The target is a nuclear transport factor 2 family protein from Streptomyces.

Target sequence: MSDAVLPDWFAHALEGFTAGDMERFVKIYHPDAVHEFPIGPAPAPERLEGREAIGEYLKSVPERGKFDAIDVLSVRDMGSNPQAEGELVIEAQGRGAFHDGTPFETRYVWFVKHQDRQVRNFREYVTLRLSELPD

Starting minibinder: SKLSKEEVEKILEEFEEAAKSGDEKEIDEFIKKILKNSSTPELLDALLNYVFFYAKNKEETNAQIKVHKKLLKKYNAQ

This is the structural model for those sequences.
């Protein structure tokens, strides 16, 4: 059960991501935004600085596979300050397949700092597994 | 115990090379090396994450995921 509602501008962008419209998702980032992956195997992209770098990474995702769905499981609104800055904590899970048809599942926790309907910092924790035993 | 970044990077390079080769002998040698490692479960996760985050194109993705699936199948059979 979610304590908050996902903002409409983020939900719309997330629909773009699952439909393969990565540009729609990239557009919600502020030009100076940072996207982080604090934990990952080396050499992982630990930190992407700026919308341009974030866009290059995200637009490459369809080269590897396709998402069938990303389901938002919970949203926590950590509040806003007088400068209209807010923070969301979002739990989500994804389903998709690599282009050879091998199905995968993802599980996410996102810490999203936002201002003026734009992402300023996106910290992503993600785990990934194959959904089925390979043949 | 946890592998060093240097060790993981070397393994990732070997993974890319084995997958790119398309040579079943090279692929099987890589797989045997990973299966002998005391950190095999962690390496399986690292290899899958590498494909997901870093494979450069569809051809490389398909080759790398094929090697990972073969490795995972052999690991589960032990």
């Amino acid at each position: 059960m979610s304590d908050a509602v996902l903002p409409d501008w983020f939900a719309h962008a997330l629909e773009g991501f699952t439909a393969g419209d990565m540009e729609r998702f990239v557009k919600i980032y502020h030009p100076d935004a940072v996207h982080e992956f604090p934990i990952g195997p080396a050499p992982a992209p630990e930190r992407l600085e700026g919308r341009e770098a974030i866009g290059e990474y995200l637009k490459s995702v369809p080269e590897r596979g396709k998402f069938d769905a990303i389901d938002v499981l919970s949203v926590r609104d950590m509040g806003s300050n007088p400068q209209a800055e807010g923070e969301l904590v979002i739990e989500a899970q994804g389903r998709g397949a690599f282009h050879d048809g091998t199905p995968f599942e993802t599980r996410y926790v996102w810490f999203v700092k936002h201002q003026d309907r734009q992402v300023r910092n996106f910290r992503e924790y993600v785990t990934l597994r194959l959904s089925e035993l390979p043949d | 115990s946890k592998l060093s970044k240097e060790e993981v990077e070397k393994i990732l390079e070997e993974f890319e090379e084995a997958a790119k080769s398309g040579d079943e002998k090279e692929i099987d040698e890589f797989i045997k090396k990973i299966l002998k490692n005391s950190s095999t479960p962690e390496l399986l996760d690292a290899l899958l994450n590498y494909v997901f985050f870093y494979a450069k194109n569809k051809e490389e993705t398909n080759a790398q995921i094929k090697v990972h699936k073969k490795l995972l199948k052999k690991y589960n059979a032990q």

Every structure and every change in binding described here is a computational prediction, not a measurement.

Q: Is the F52L variant predicted to bind the target worse than the starting design, our first incumbent?

A: Yes, much worse. Binder F52, on helix 3, rests against target F67, F98, F104, T106 and L128, while its backbone hydrogen-bonds to R64. With leucine, no reliable bound structure emerges. A smaller, non-aromatic side chain probably cannot cover this broad, largely hydrophobic patch.

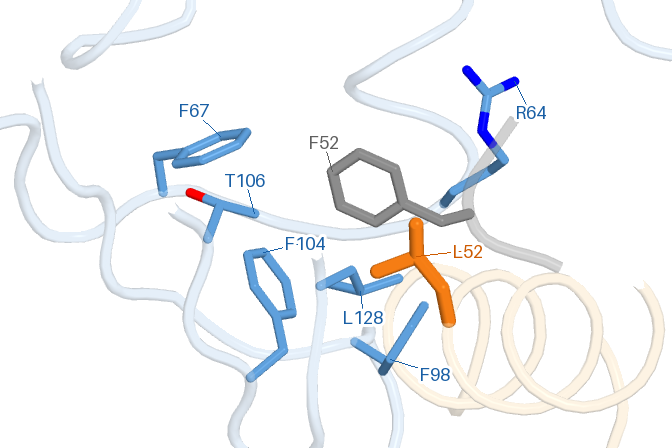
F52L overlaid on the incumbent's pose near target F67, F98, F104 and L128, with the old side chain gray, the new one orange and target residues blue. Only one of the repeated predictions is pictured each time, with dashes for its possible hydrogen bonds; a bond that most other predictions lack is treated as absent in the text.

Q: Does V51E leave predicted binding unchanged?

A: No, it falls steeply. Binder V51, also on helix 3, lies against target F98, and the glutamate variant has no convincing placement. The likely cost is pressing a charge, which needs water or a polar partner, against a nonpolar ring.

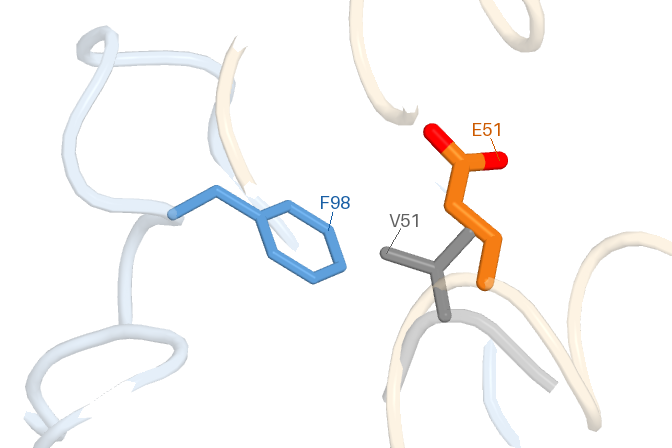
V51E overlaid on the incumbent's pose beside target F98.

Q: Would you expect Y54M to loosen this binder's hold on the target?

A: Yes, the predicted hold loosens greatly. Binder Y54, at the end of helix 3, lies along the target loop of P43, A44 and P45 and hydrogen-bonds to the P43 backbone. Methionine has neither ring nor hydroxyl, and the complex becomes uncertain. In this design, the tyrosine appears to help secure that loop.

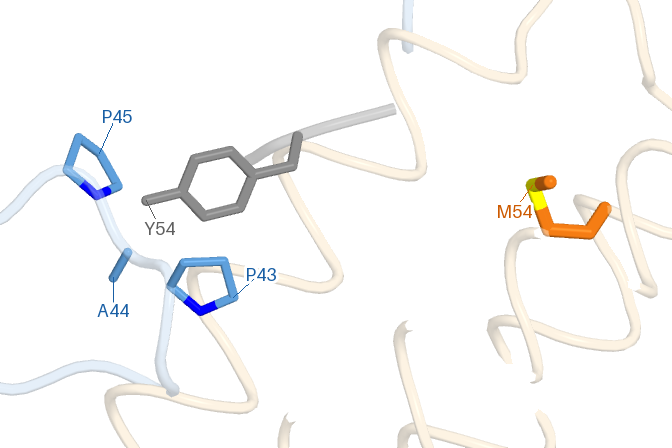
Y54M overlaid on the incumbent's pose near target P43, A44 and P45.

Q: How would you characterise the predicted binding outcome of L72D?

A: Severely impaired. Binder L72, on helix 4, meets target P134, and the aspartate variant finds no dependable pose. A short, charged side chain is a poor partner for proline's hydrocarbon ring, and aspartate may also destabilise the helix.

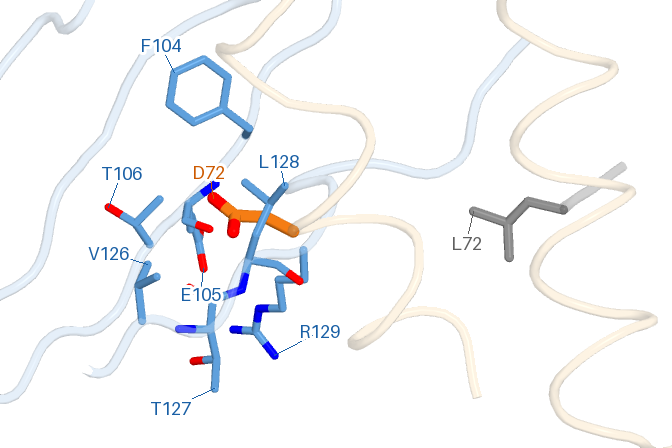
L72D overlaid on the incumbent's pose, with target F104 to T106 and V126 to R129.

Q: Is the N49A variant expected to bind worse than the incumbent?

A: Yes, by a wide margin. Binder N49, on helix 3, sits against target P41, and with alanine the binder cannot be placed with confidence. A methyl group may be too short to reach the proline, though that contact alone hardly explains so large a loss.

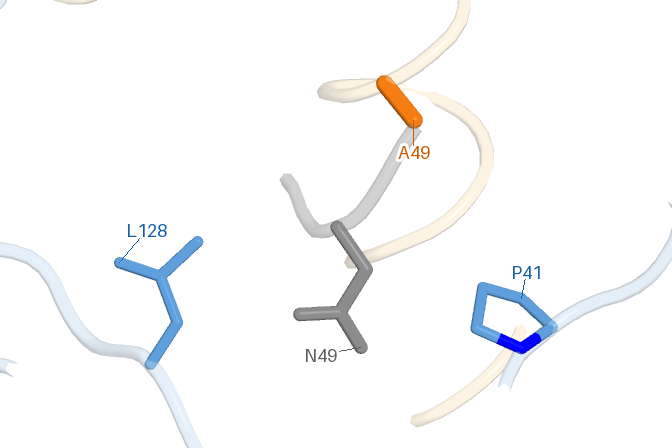
N49A overlaid on the incumbent's pose near target P41 and L128.

Q: Does L48Q leave modelled binding where it was?

A: No, it goes down. Binder L48, on helix 3, nestles among target F98, L128, R129 and L130. Glutamine keeps both leucine contacts and hydrogen-bonds to the L128 backbone, but loses F98 and R129. Binder T61 now reaches F98. The new interactions apparently do not repay the loss of leucine's close nonpolar fit.

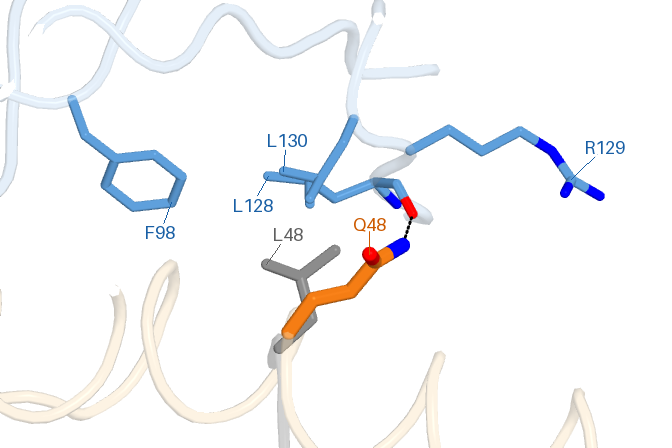
L48Q beside target F98, L128, R129 and L130.

Q: Would you expect F53K to weaken the binder's grip?

A: Yes, the computed grip is far weaker. Binder F53, on helix 3, contacts target F37, Y57 and V126, and the lysine variant yields no trustworthy complex. It probably suffers twice, by giving up a ring and by bringing a charge into aromatic and aliphatic surroundings.

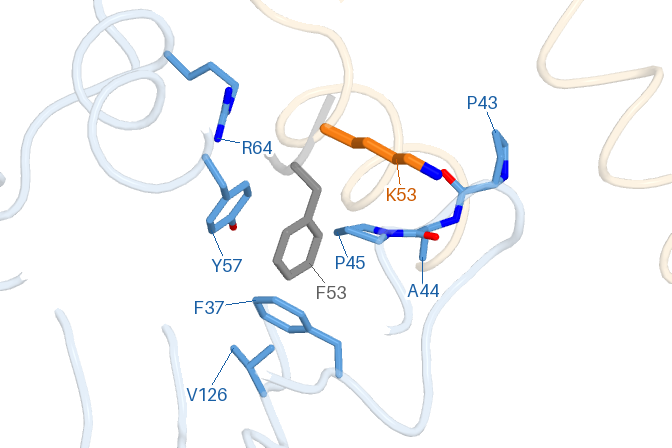
F53K overlaid on the incumbent's pose near target F37, Y57 and V126.

Q: What is the predicted binding outcome of L48V?

A: Impaired binding. Valine still touches target F98, L128 and L130 but, like glutamine, misses R129. Elsewhere, binder L12 gains target A42, binder N49 packs against L128 and hydrogen-bonds to its backbone, and binder K69 loses P134. Being nonpolar is apparently not enough at position 48, where leucine's length and shape seem to matter too.

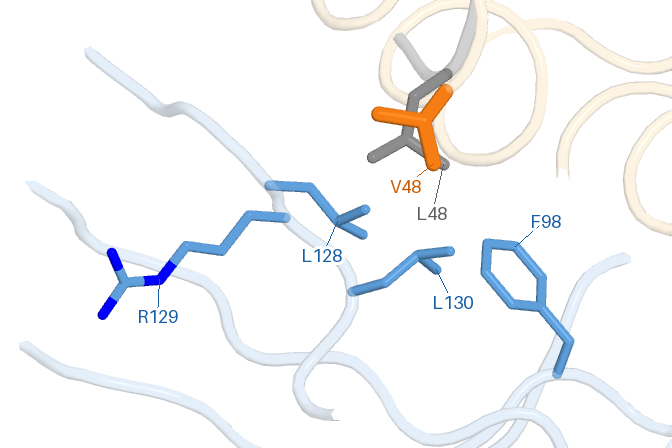
L48V beside target F98, L128, R129 and L130.

Q: Is the I65V variant predicted to be a poorer binder than the incumbent?

A: No, it is about equivalent. Binder I65, on helix 4, lies against target F98 and T102, and valine keeps both contacts. Isoleucine's extra carbon seems to add little. The starting design remains the incumbent.

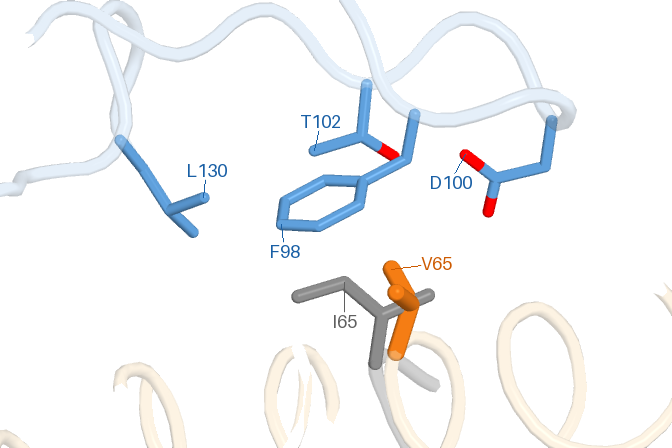
I65V near target F98, D100, T102 and L130.

Q: Does I65M leave predicted binding unchanged?

A: No, it goes up. Methionine meets the same target residues, F98 and T102, so the contacts alone do not explain the gain. Its longer, flexible chain may settle against them better than the branched isoleucine or valine, and it also suits a helix well. The I65M design becomes the incumbent.

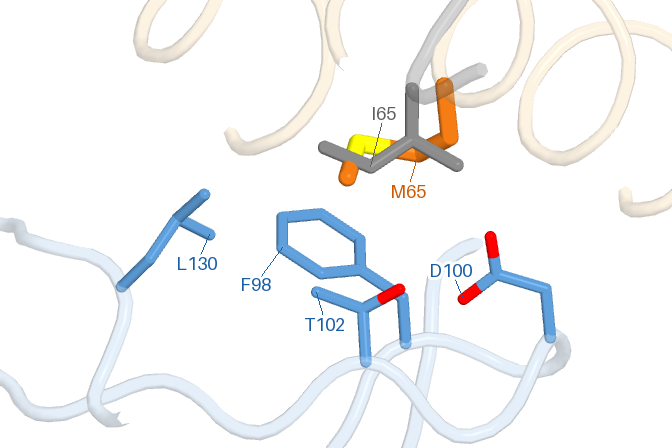
I65M near target F98, D100, T102 and L130.

Q: Would you expect K56L to loosen the new incumbent's hold?

A: Yes, the modelled hold loosens sharply. Binder K56, in the loop between helices 3 and 4, only grazes target E63, yet the leucine variant has no credible pose. So faint a contact explains little. Lysine may offer a useful attraction to the glutamate or help the loop keep its shape.

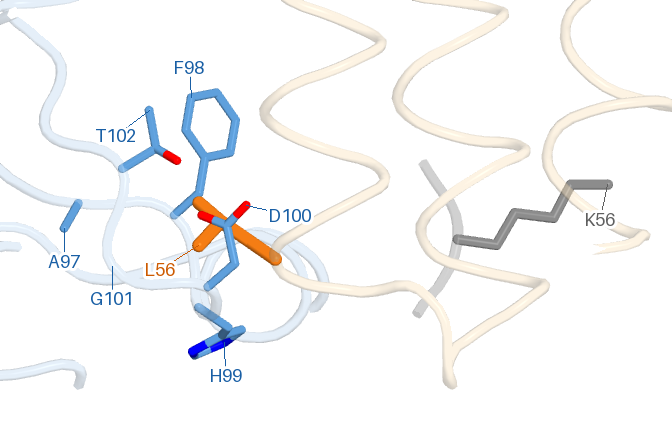
K56L overlaid on the incumbent's pose, with target A97 to T102.

Q: Characterise the predicted effect of K5R on binding.

A: Essentially unchanged. Binder K5, on helix 1, has no consistent contact with the target, and arginine merely brushes A42 and E46. Exchanging one positive side chain for another at the fringe probably alters little, and the mutation is not kept.

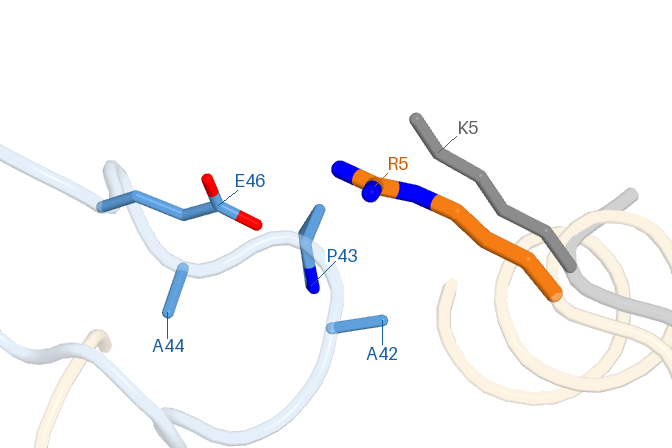
K5R near target A42, P43, A44 and E46.

Q: Is the K58M variant computed to bind worse than the incumbent?

A: Yes, far worse. Binder K58, on helix 4, leans on target H99 and shares a backbone-to-backbone hydrogen bond with E63. With methionine, the binding mode is unresolved. Methionine could make the same backbone bond, so the missing charge is a plausible cause, with the acidic E63 and D100 in that part of the target.

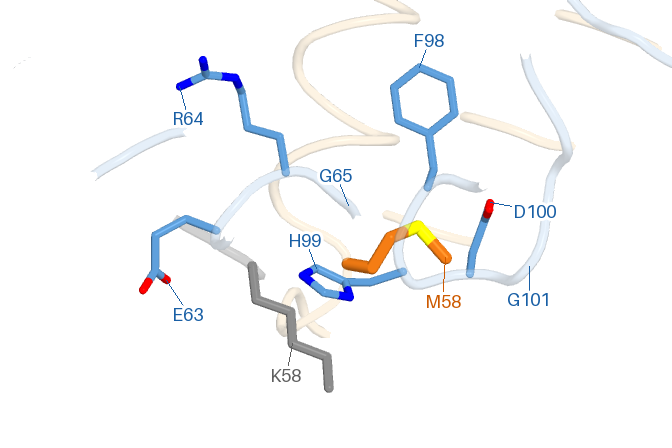
K58M overlaid on the incumbent's pose near target E63, H99 and D100.

Q: Does F52L leave predicted binding unchanged now that I65M is in place?

A: No, it goes down, though less severely than in the first round. Leucine keeps the backbone hydrogen bond to target R64 and contacts with F98, F104 and L128, but loses F67 and T106. Binder N49 and F53 gain L128, and binder L12 gains A42, without making up the difference. Both rounds suggest that this patch needs the larger ring.

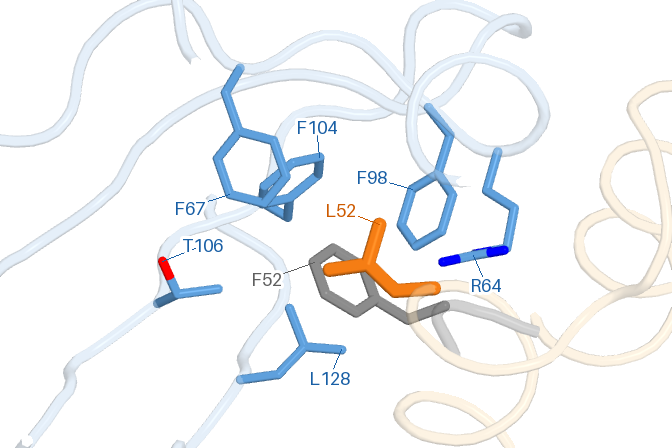
F52L beside target R64, F67, F98, F104, T106 and L128.

Q: Would you expect Y54M to loosen the hold of the I65M design?

A: No, it is predicted to tighten it. In this incumbent, binder Y54 only skims target R64, without the loop contacts it has in the starting design. Methionine settles against target A44, and the backbone of binder F53 gains a hydrogen bond to target Y57. The tyrosine apparently has little left to lose here, which would explain why the same mutation fares so differently in the two backgrounds. Y54M+I65M becomes the incumbent.

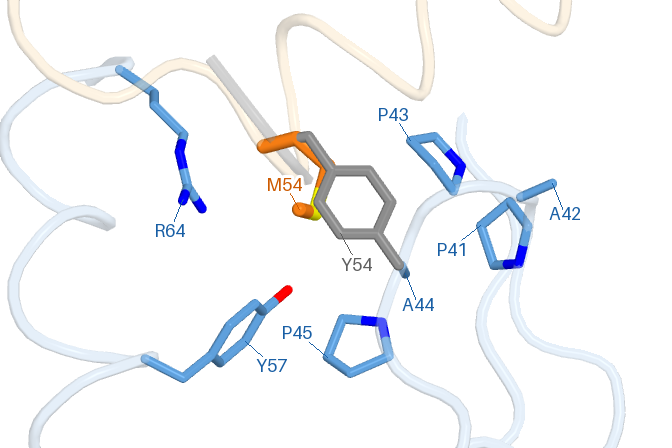
Y54M near target P43, A44, P45, Y57 and R64.

Q: How would you describe the predicted binding outcome of A46V?

A: About unchanged. Binder A46, on helix 3, makes only a glancing contact with target A42, and valine makes no lasting one. The added bulk seems to find nothing to pack against, so alanine stays.

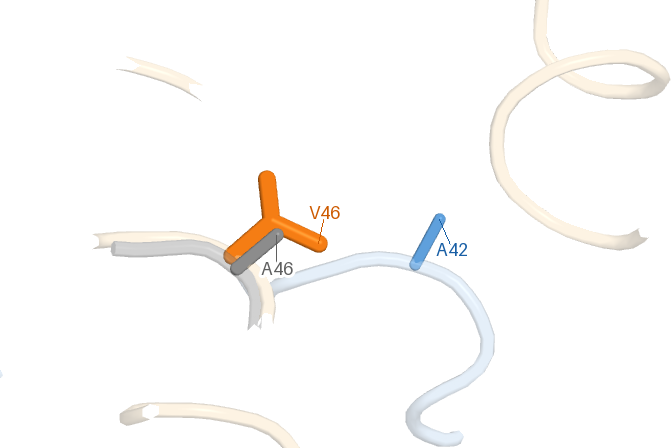
A46V near target A42.

Q: Is the N76L variant predicted to bind worse than the incumbent?

A: Yes, much worse. Binder N76, late in helix 4, scarcely reaches target L133. Leucine might seem a natural partner for it, but the variant cannot be positioned reliably. The contacts do not account for this loss.

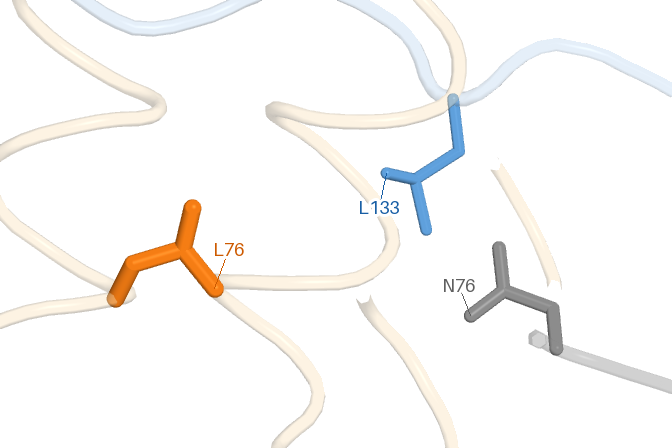
N76L overlaid on the incumbent's pose near target L133.

Q: Does Y50F leave computed binding as it was?

A: No, it drops heavily. Binder Y50, on helix 3, rests on target P43, and phenylalanine gives no well-defined complex despite keeping the ring. Only the hydroxyl is removed, and it has no evident hydrogen bond to the target, so why it matters is unclear.

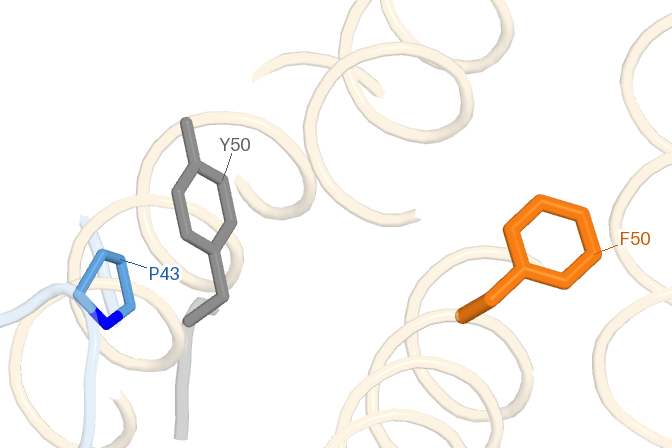
Y50F overlaid on the incumbent's pose beside target P43.

The best design overall is Y54M+I65M, with a confidently modelled interface and far better predicted binding than the start.

Final sequence: SKLSKEEVEKILEEFEEAAKSGDEKEIDEFIKKILKNSSTPELLDALLNYVFFMAKNKEETNAQMKVHKKLLKKYNAQ

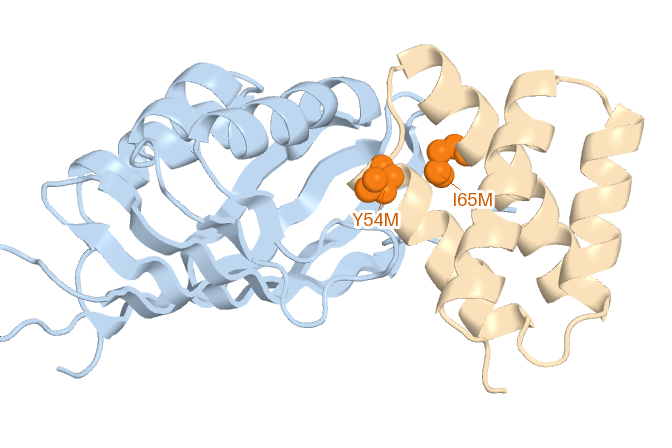
The final complex, with the target pale blue, the binder pale orange and the side chains of Y54M+I65M as orange spheres.

The predictions favor a binder that covers this target's hydrophobic surface with well-fitted nonpolar side chains. Binder F52 supplies a large ring for target F98, F104, T106 and L128, and binder F53 another for P41 and V126. Leucine is preferred at binder position 48, against target F98 and L128 to L130. Binder V51 and M65 add to the packing on F98, and binder L72 meets P134. Along the target's P41 to A44 loop, the predictions favor keeping binder N49 and Y50, with methionine at 54 once M65 is present.

Around this core, the favored design stays polar. It keeps binder K56, K58 and N76, and the backbone around the binder's loop hydrogen-bonds to target Y57, S60, E63 and R64. Binder K69, never varied, forms a salt bridge with target D100. The predictions argue against charges at binder positions 51, 53 and 72, smaller side chains at 48, 49, 50 and 52, and hydrophobic replacements at 56, 58 and 76. They also caution against assuming that a mutation's effect carries over from one background to the next.